# Shaping a minibinder against an ASCH domain protein

The target is an ASCH domain-containing protein from Aphanomyces astaci, or possibly one domain of it. Its site combines a helical face with neighboring strands and loops.

Target sequence: MPMHCNSRLSRPWVDPNPHFRQDLALFHSVLSHSSVASADLASRSLPQLHFHSSFVHPISVDQTKTLTIRLESDPKHDDATSLLAASMFPFSTVVAVTNATNTPFAYLFVTAIEHINIQDLTLDHANGEGLPTLADLHATLHRFYTPDKLEPGTRCLVLHFRLVAAAVGQGASI

Starting minibinder, 64 residues: SEEDYEALRRTLRTIAANQRARSGRPFTPEEIEPYLAAAARVLEILGLPFTEEERREVAEILSQ

The predicted pose of the binder on its target:
Amino acid sequence: MPMHCNSRLSRPWVDPNPHFRQDLALFHSVLSHSSVASADLASRSLPQLHFHSSFVHPISVDQTKTLTIRLESDPKHDDATSLLAASMFPFSTVVAVTNATNTPFAYLFVTAIEHINIQDLTLDHANGEGLPTLADLHATLHRFYTPDKLEPGTRCLVLHFRLVAAAVGQGASI
Amino acid sequence: SEEDYEALRRTLRTIAANQRARSGRPFTPEEIEPYLAAAARVLEILGLPFTEEERREVAEILSQ
């Protein structure tokens, strides 16, 4: 399927009003006044967001990786990416799992969704991927995608998130 | 917990007040829908129910 076709994955999020992001920030304060136990999160059937195992530590410990970039035209999105791409609303909890073993390692709160061309990715996007330079970000994308899928006009879905709780490895032992 | 619902209500009142301050009018029913979705997802994260009664309350607060 062409990356710029009429699929739901190609439609950009449009804020419902110009103040929506300011208002969303106020909702985050509800979460800061509440305690959510990892066990409570583990008992829920949450959409899975898949990551290579090398990202476990940057996401769940260092917190240097605070976003993930997916191609909108990727025919094989995980449950969370598919749900969020189809939803015009970013405000969701997902369980981060490793690709190889489907092992939960974190619970993430998706705070924003961007639809952006590859050519418009910035240093801030690279830093949010835990990478020091934009060149490193592009090199990383090329490890996962063939060059014909990474043309400057290729549409990306950027999922911004924050760690809610570490999972499984911290709770499963004891 | 009821404390979580109270925190949500305070947040919604602030959002409603900000709307009136910004635009001179309350939200329309259509404008409320994304905020209902936001409230539902916050409560889902917290493991708390979002009943029809609570939906009506949220909508009422946002319409003030």

The binder's helix 1 lies against target H19, D23, L26 and F27, while its helix 2 also reaches across to target F89 and F91. All structures and binding effects here come from computation rather than measurement. Each step makes replacements in the reference, the best design so far, and only improvements carry forward.

## Helix 2 and the target's aromatic residues

Problem: Binder R41, in helix 2, rests on target F89 and F91 and hydrogen-bonds to S92. Suppose R41Y is introduced. What happens to binding?

Solution: It probably weakens, so the start remains the reference. The variant has no reliable modelled pose, leaving no contacts to explain why.

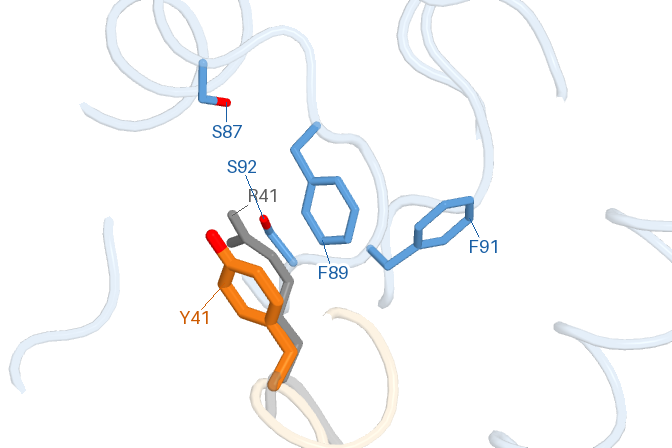
R41Y is shown with the old side chain gray, the new one orange, and target F89, F91 and S92 blue. The close-ups each come from a single predicted structure, whose polar contacts are dashed; the text goes by what most predictions agree on, which may be fewer bonds.

Problem: One turn away, binder A38 touches target F27 and F91. Does A38V leave the target bound more firmly?

Solution: Yes, more firmly in the prediction, and this becomes the reference. Valine meets target F20, L24, F27 and F89, probably filling hydrophobic space that alanine leaves open.

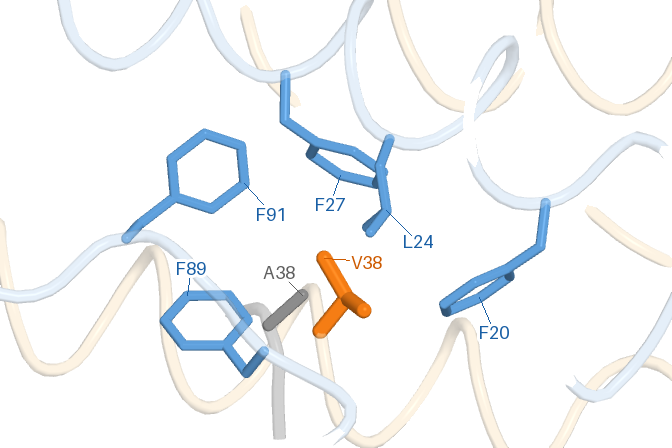
A38V is shown among target F20, L24, F27, F89 and F91.

Problem: Binder I45 touches target L31 and F91, and binder L46 also touches that leucine. Does binding get worse or better with I45V and L46F?

Solution: Better, most likely, and both carry forward. V45 contacts target L31, F109 and V164, with a backbone hydrogen bond to R44. The new ring covers target V30, L31, S34 and V36. Broader coverage may help, though this step cannot separate the two replacements.

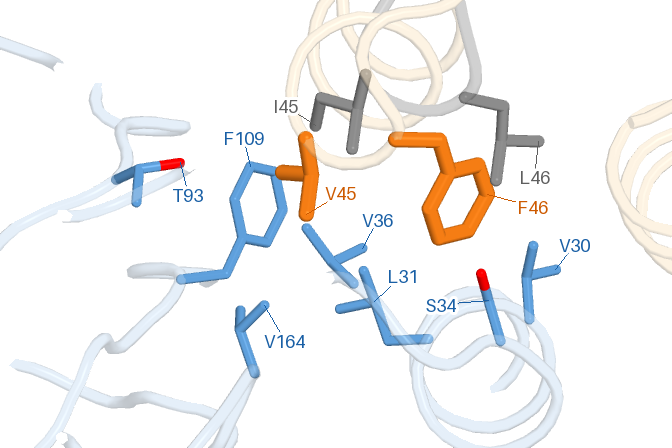
I45V and L46F appear with target V30, L31, S34, V36, F109 and V164.

Problem: Binder R41 now lies against target F89, F91 and F109, hydrogen-bonding to S92 and the F91 backbone. Should we prioritize R41Y in this setting?

Solution: No, predicted binding falls sharply, again without a dependable pose. A rigid ring may fit poorly where a flexible chain can bend.

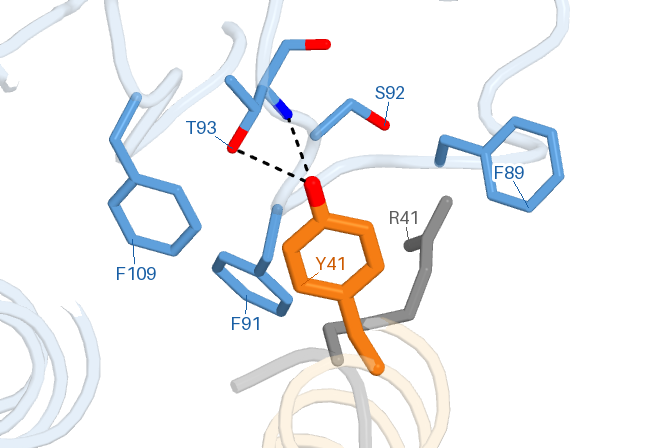
R41Y appears beside target F89, F91, S92 and F109.

Problem: True or false: replacing that same arginine with lysine, R41K, favors binding.

Solution: False; predicted binding is about the same, so arginine stays. Lysine keeps all three target phenylalanines but loses both hydrogen bonds. A long, flexible, positive side chain therefore seems to matter more than those bonds.

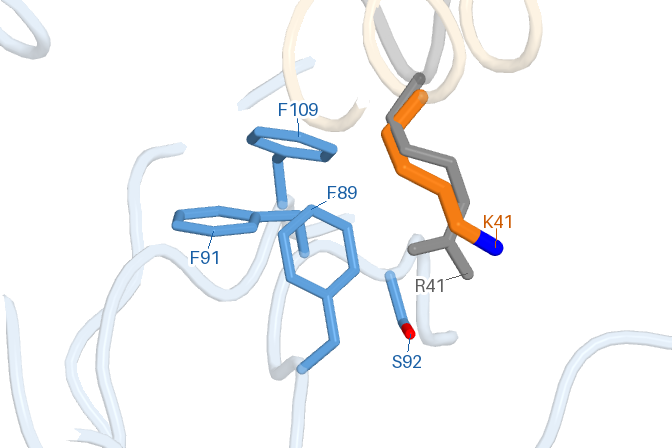
R41K is drawn with target F89, F91, S92 and F109.

## Along the target's helical face

Problem: Binder A7 grazes target V30, binder R22 touches target H19 and forms a salt bridge with D23, and binder F46 covers the patch around target L31. Suppose we introduce A7D, R22K and F46Q. What happens?

Solution: Binding probably weakens greatly, and the reference stands. Binder D7 remains peripheral, K22 loses the salt bridge, and Q46 only skims its patch. Either loss could contribute.

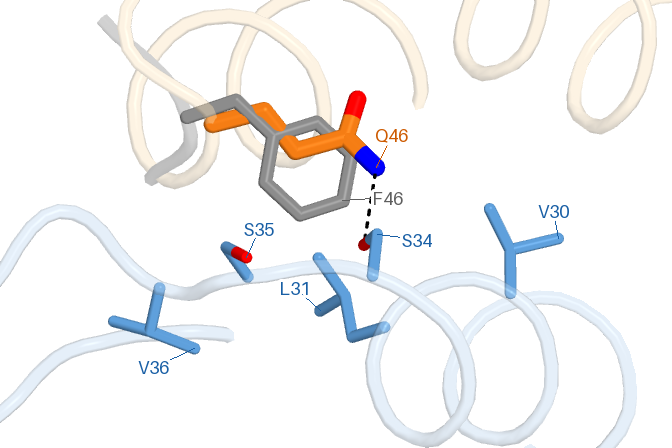
F46Q is drawn with target V30, L31, S34 and V36.

Problem: Binder I15, in helix 1, sits against target D23 and F27. Does I15K hold the target more firmly?

Solution: No, far less firmly in the prediction, with no trustworthy pose. Although target D23 offers an opposite charge, burying lysine beside an aromatic ring plausibly costs more than pairing could repay.

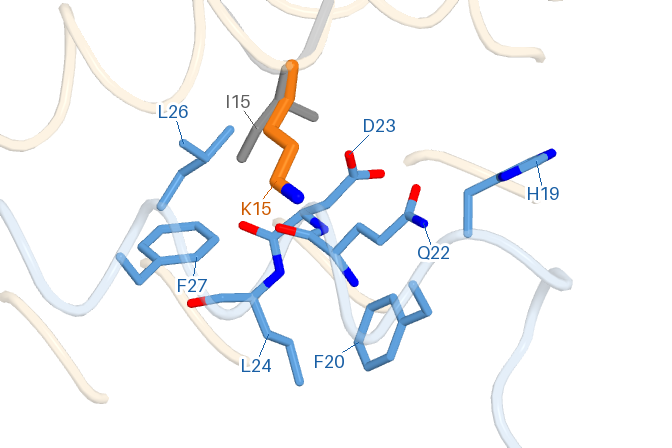
I15K is laid onto the reference's pose near target D23, L26 and F27.

Problem: Binder A7 hardly reaches target V30, while binder R41 lies across target F89, F91 and F109. Is binding worse or better with A7L and R41Y?

Solution: Much worse, most likely, and no clear pose emerges. R41Y alone already does similar damage, so we learn little about A7L.

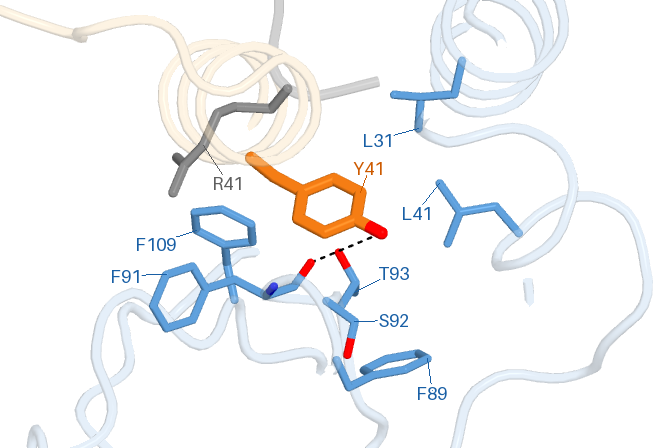
R41Y is shown near target F89, F91, S92 and F109.

## The patch around target V30 and L31

Problem: Binder F46, in helix 2, spans target V30, L31, S34 and V36. Should we prioritize F46M?

Solution: No, expected binding falls. Methionine keeps three of those partners but loses target L31. It is still hydrophobic, which suggests that the ring's breadth and shape also count.

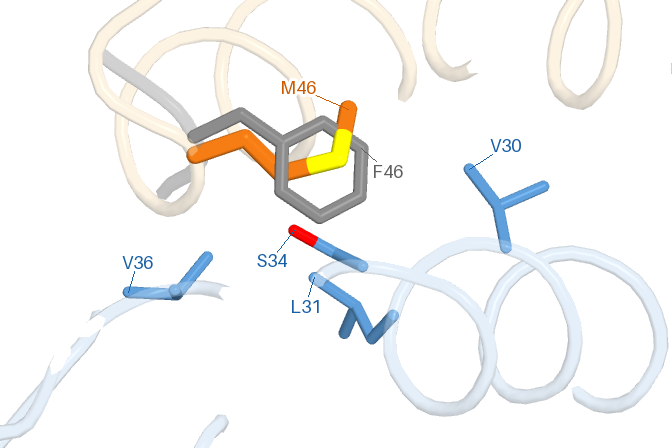
F46M appears with target V30, L31, S34 and V36.

Problem: True or false: trimming the ring on that patch to a methyl group, F46A, favors binding.

Solution: False; it is predicted to disfavor binding. Alanine only brushes target S34 and V36. Binder V42 picks up target V30 and L31, but apparently cannot make up for the missing ring.

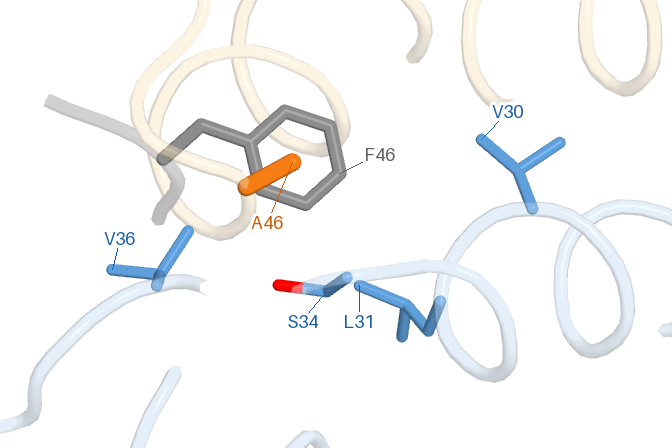
F46A is shown beside target V30, L31, S34 and V36.

Problem: Binder A7 skims target V30, binder I15 meets target D23 and F27, and binder F46 occupies its patch. Suppose A7I, I15R and F46I arrive together. What happens?

Solution: Binding probably weakens a great deal, and the variant cannot be placed reliably. I15R is a natural suspect because it echoes I15K, but its effect is not isolated.

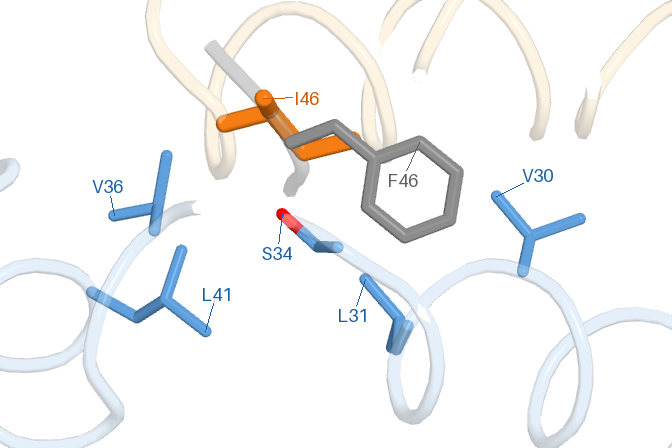
F46I is drawn among target V30, L31, S34, V36 and L41.

Problem: F46Y adds just a hydroxyl to the binder ring covering target V30, L31, S34 and V36. Is the target bound more firmly?

Solution: No, less firmly, as modelled. Tyrosine hydrogen-bonds to the backbone of target V30 and still touches V30 and S34, but leaves L31 and V36. Accommodating the hydroxyl may draw the ring away from more valuable nonpolar contact.

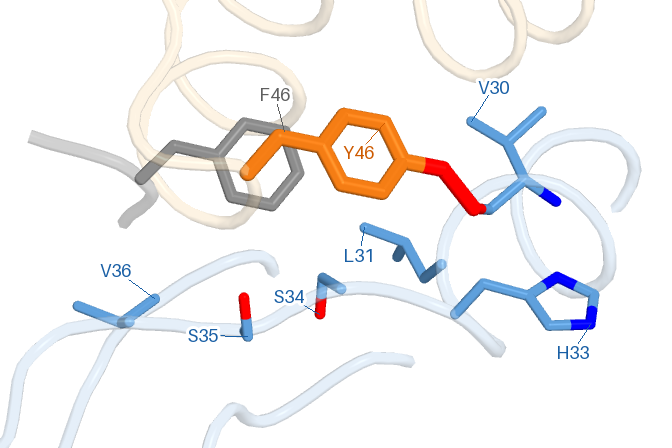
F46Y appears near target V30, L31, H33, S34 and V36.

Problem: Binder D4, early in helix 1, lightly touches target V30 and S34. Binder V38 nestles among target L24, F27, F89 and F91. Is binding worse or better with D4E and V38E?

Solution: Far worse, most likely, with no credible pose. D4E is conservative, so the likelier cause is V38E, which brings a charge into hydrophobic surroundings.

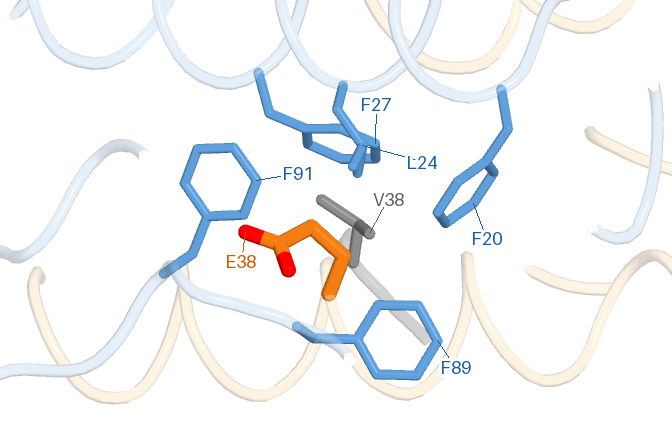
V38E is shown with target F20, L24, F27, F89 and F91.

Problem: The binder's own F27, in a loop, grazes target D23, while its F46 covers the patch around target L31. Should we prioritize F27H with F46Q?

Solution: No, computed binding falls, so the reference still carries only A38V, I45V and L46F. Histidine makes no lasting target contact, and glutamine trades the ring's packing for a hydrogen bond to the target's V30 backbone. As with tyrosine, that looks like a poor exchange, although F27H may contribute.

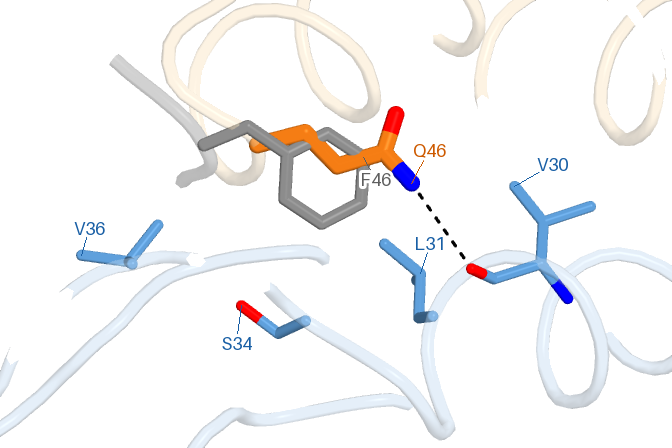
F46Q appears beside target V30, L31, S34 and V36.

## Around target F27 and out to the loops

Problem: Binder V42, in helix 2, touches target F27. True or false: V42I favors binding.

Solution: True, by prediction, and it joins the reference. Isoleucine keeps target F27 and adds L31 and F109, while binder P34 gains target W13. The extra carbon probably fills a gap between the target's helix and strand.

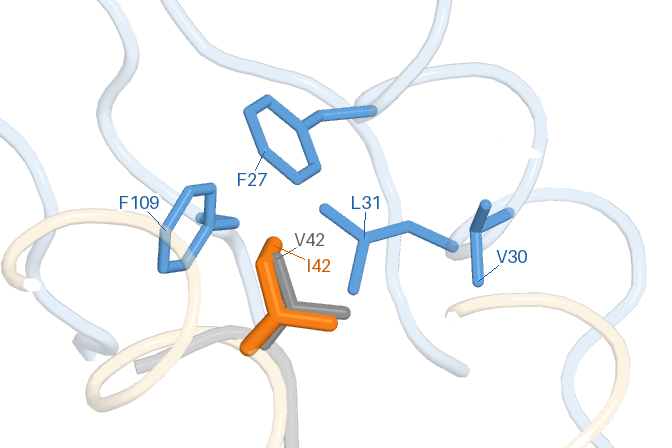
V42I is drawn with target F27, V30, L31 and F109.

Problem: Binder A7 and A37 scarcely reach target V30 and F89, respectively, and binder P34, in helix 2, rests on target W13 and P16. Suppose we introduce A7W, P34M and A37L. What happens?

Solution: Binding likely improves greatly, and all three enter the reference. Tryptophan lies on target V30 and H33, methionine keeps target W13 and P16, and leucine settles against target F89. Binder E31 also gains a hydrogen bond to target N17. Larger nonpolar side chains probably extend the interface at its edges, but no single replacement can claim the gain.

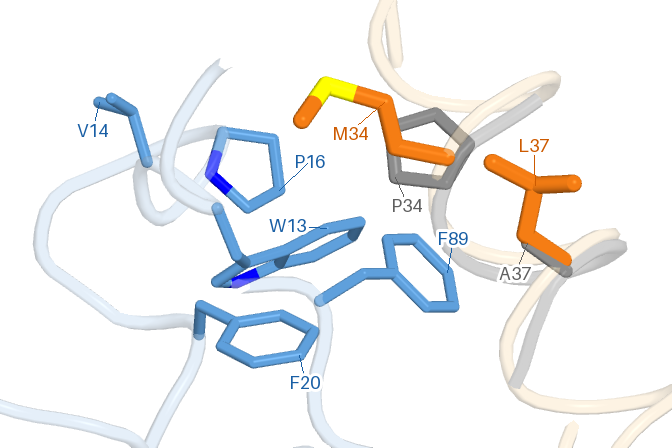
P34M and A37L appear with target W13, V14, P16, F20 and F89.

Problem: Binder I15 now contacts target D23, L26 and F27. With this broader interface, does I15K leave the target bound more firmly?

Solution: No, the expected hold is far weaker, and the pose is again uncertain. The added contacts elsewhere apparently cannot offset a charge here.

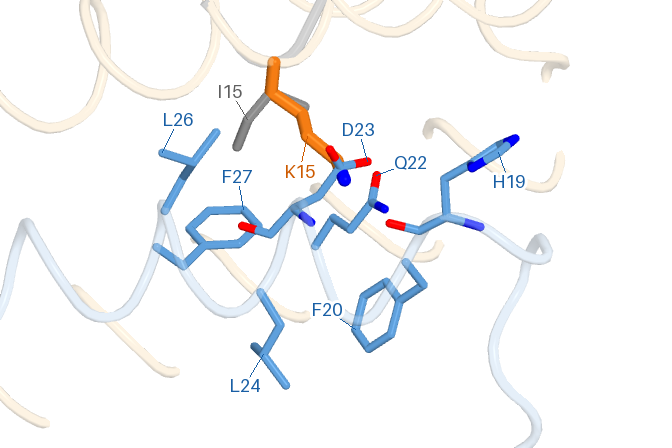
I15K is overlaid on the reference's pose beside target D23, L26 and F27.

Problem: Binder A39, in helix 2, only brushes target F27. Does binding get worse or better with A39K?

Solution: Worse, most likely, so alanine stays. Lysine does reach target F27, but binder I15 and Y35 both lose that ring. The newcomer may be displacing more useful contacts.

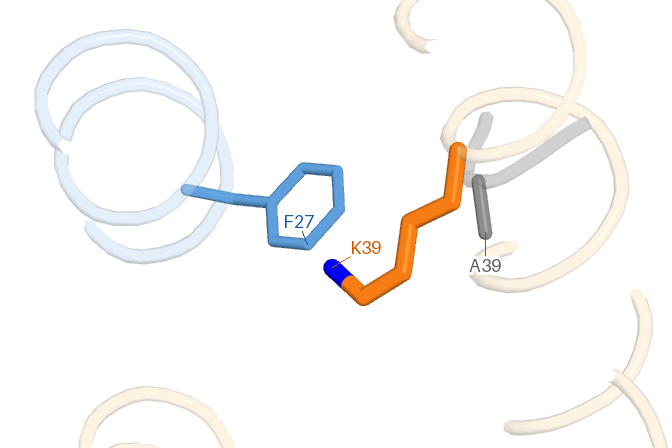
A39K is shown next to target F27.

Problem: Binder L12, in helix 1, leans on target F27, and binder M34 on target W13 and P16. Should we prioritize L12G with M34K?

Solution: No, predicted binding falls steeply, and no convincing pose remains. Glycine removes a hydrophobic side chain and tends to loosen helices, while lysine brings charge to a nonpolar contact. Either could be responsible.

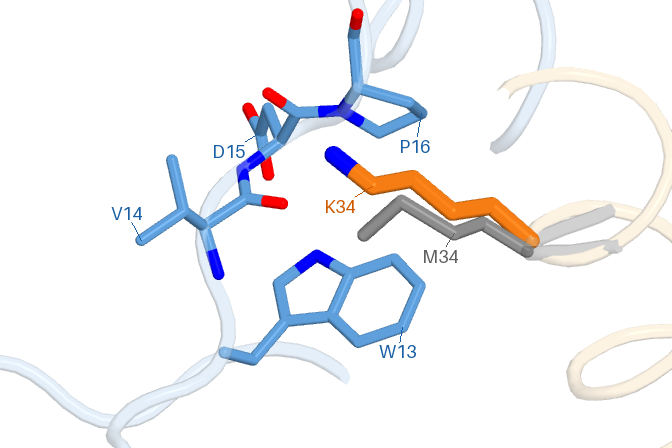
M34K is laid onto the reference's pose near target W13, V14, D15 and P16.

## The interface as a whole

The best design carries A7W, P34M, A37L, A38V, V42I, I45V and L46F. It is predicted to bind far better than the start, and its interface is modelled with confidence.

Final sequence: SEEDYEWLRRTLRTIAANQRARSGRPFTPEEIEMYLLVAARILEVFGLPFTEEERREVAEILSQ

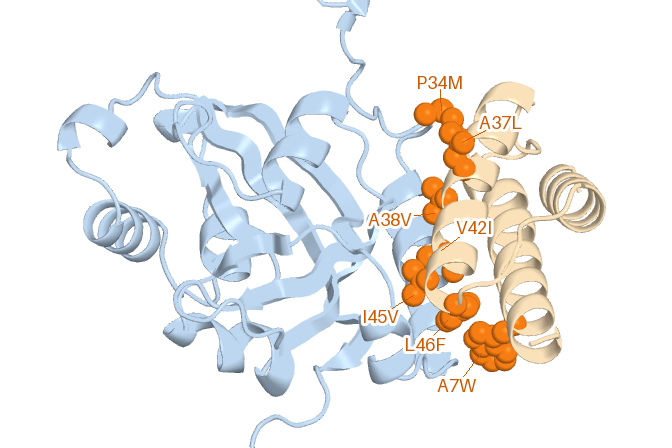
The final complex shows the target in pale blue and the binder in pale orange, with side chains that differ from the start as orange spheres.

What does this target want? The predictions favor a continuous nonpolar face on the binder. In helix 1, binder L8, L12 and I15 gather around target F27. In helix 2, valine is preferred to alanine at 38, and isoleucine to valine at 42. At 46, beside V45, phenylalanine outperforms methionine, alanine and tyrosine. Toward the edges, binder W7, M34 and L37 are favored as a group.

Binder position 41 suits a long, flexible, positive side chain, either arginine or lysine. The modelled interface also retains the salt bridge from binder R22 to target D23 and hydrogen bonds from binder Y35 to target N17 and D23, though no step isolates their worth.

On the binder, the predictions argue against tyrosine at 41, lysine at 15 or 39, and trading the packing at 46 for a hydrogen bond. Less directly, they discourage charge at 34 or 38 and glycine at 12. Above all, they favor hydrophobic side chains that fill open space while preserving the contacts around them.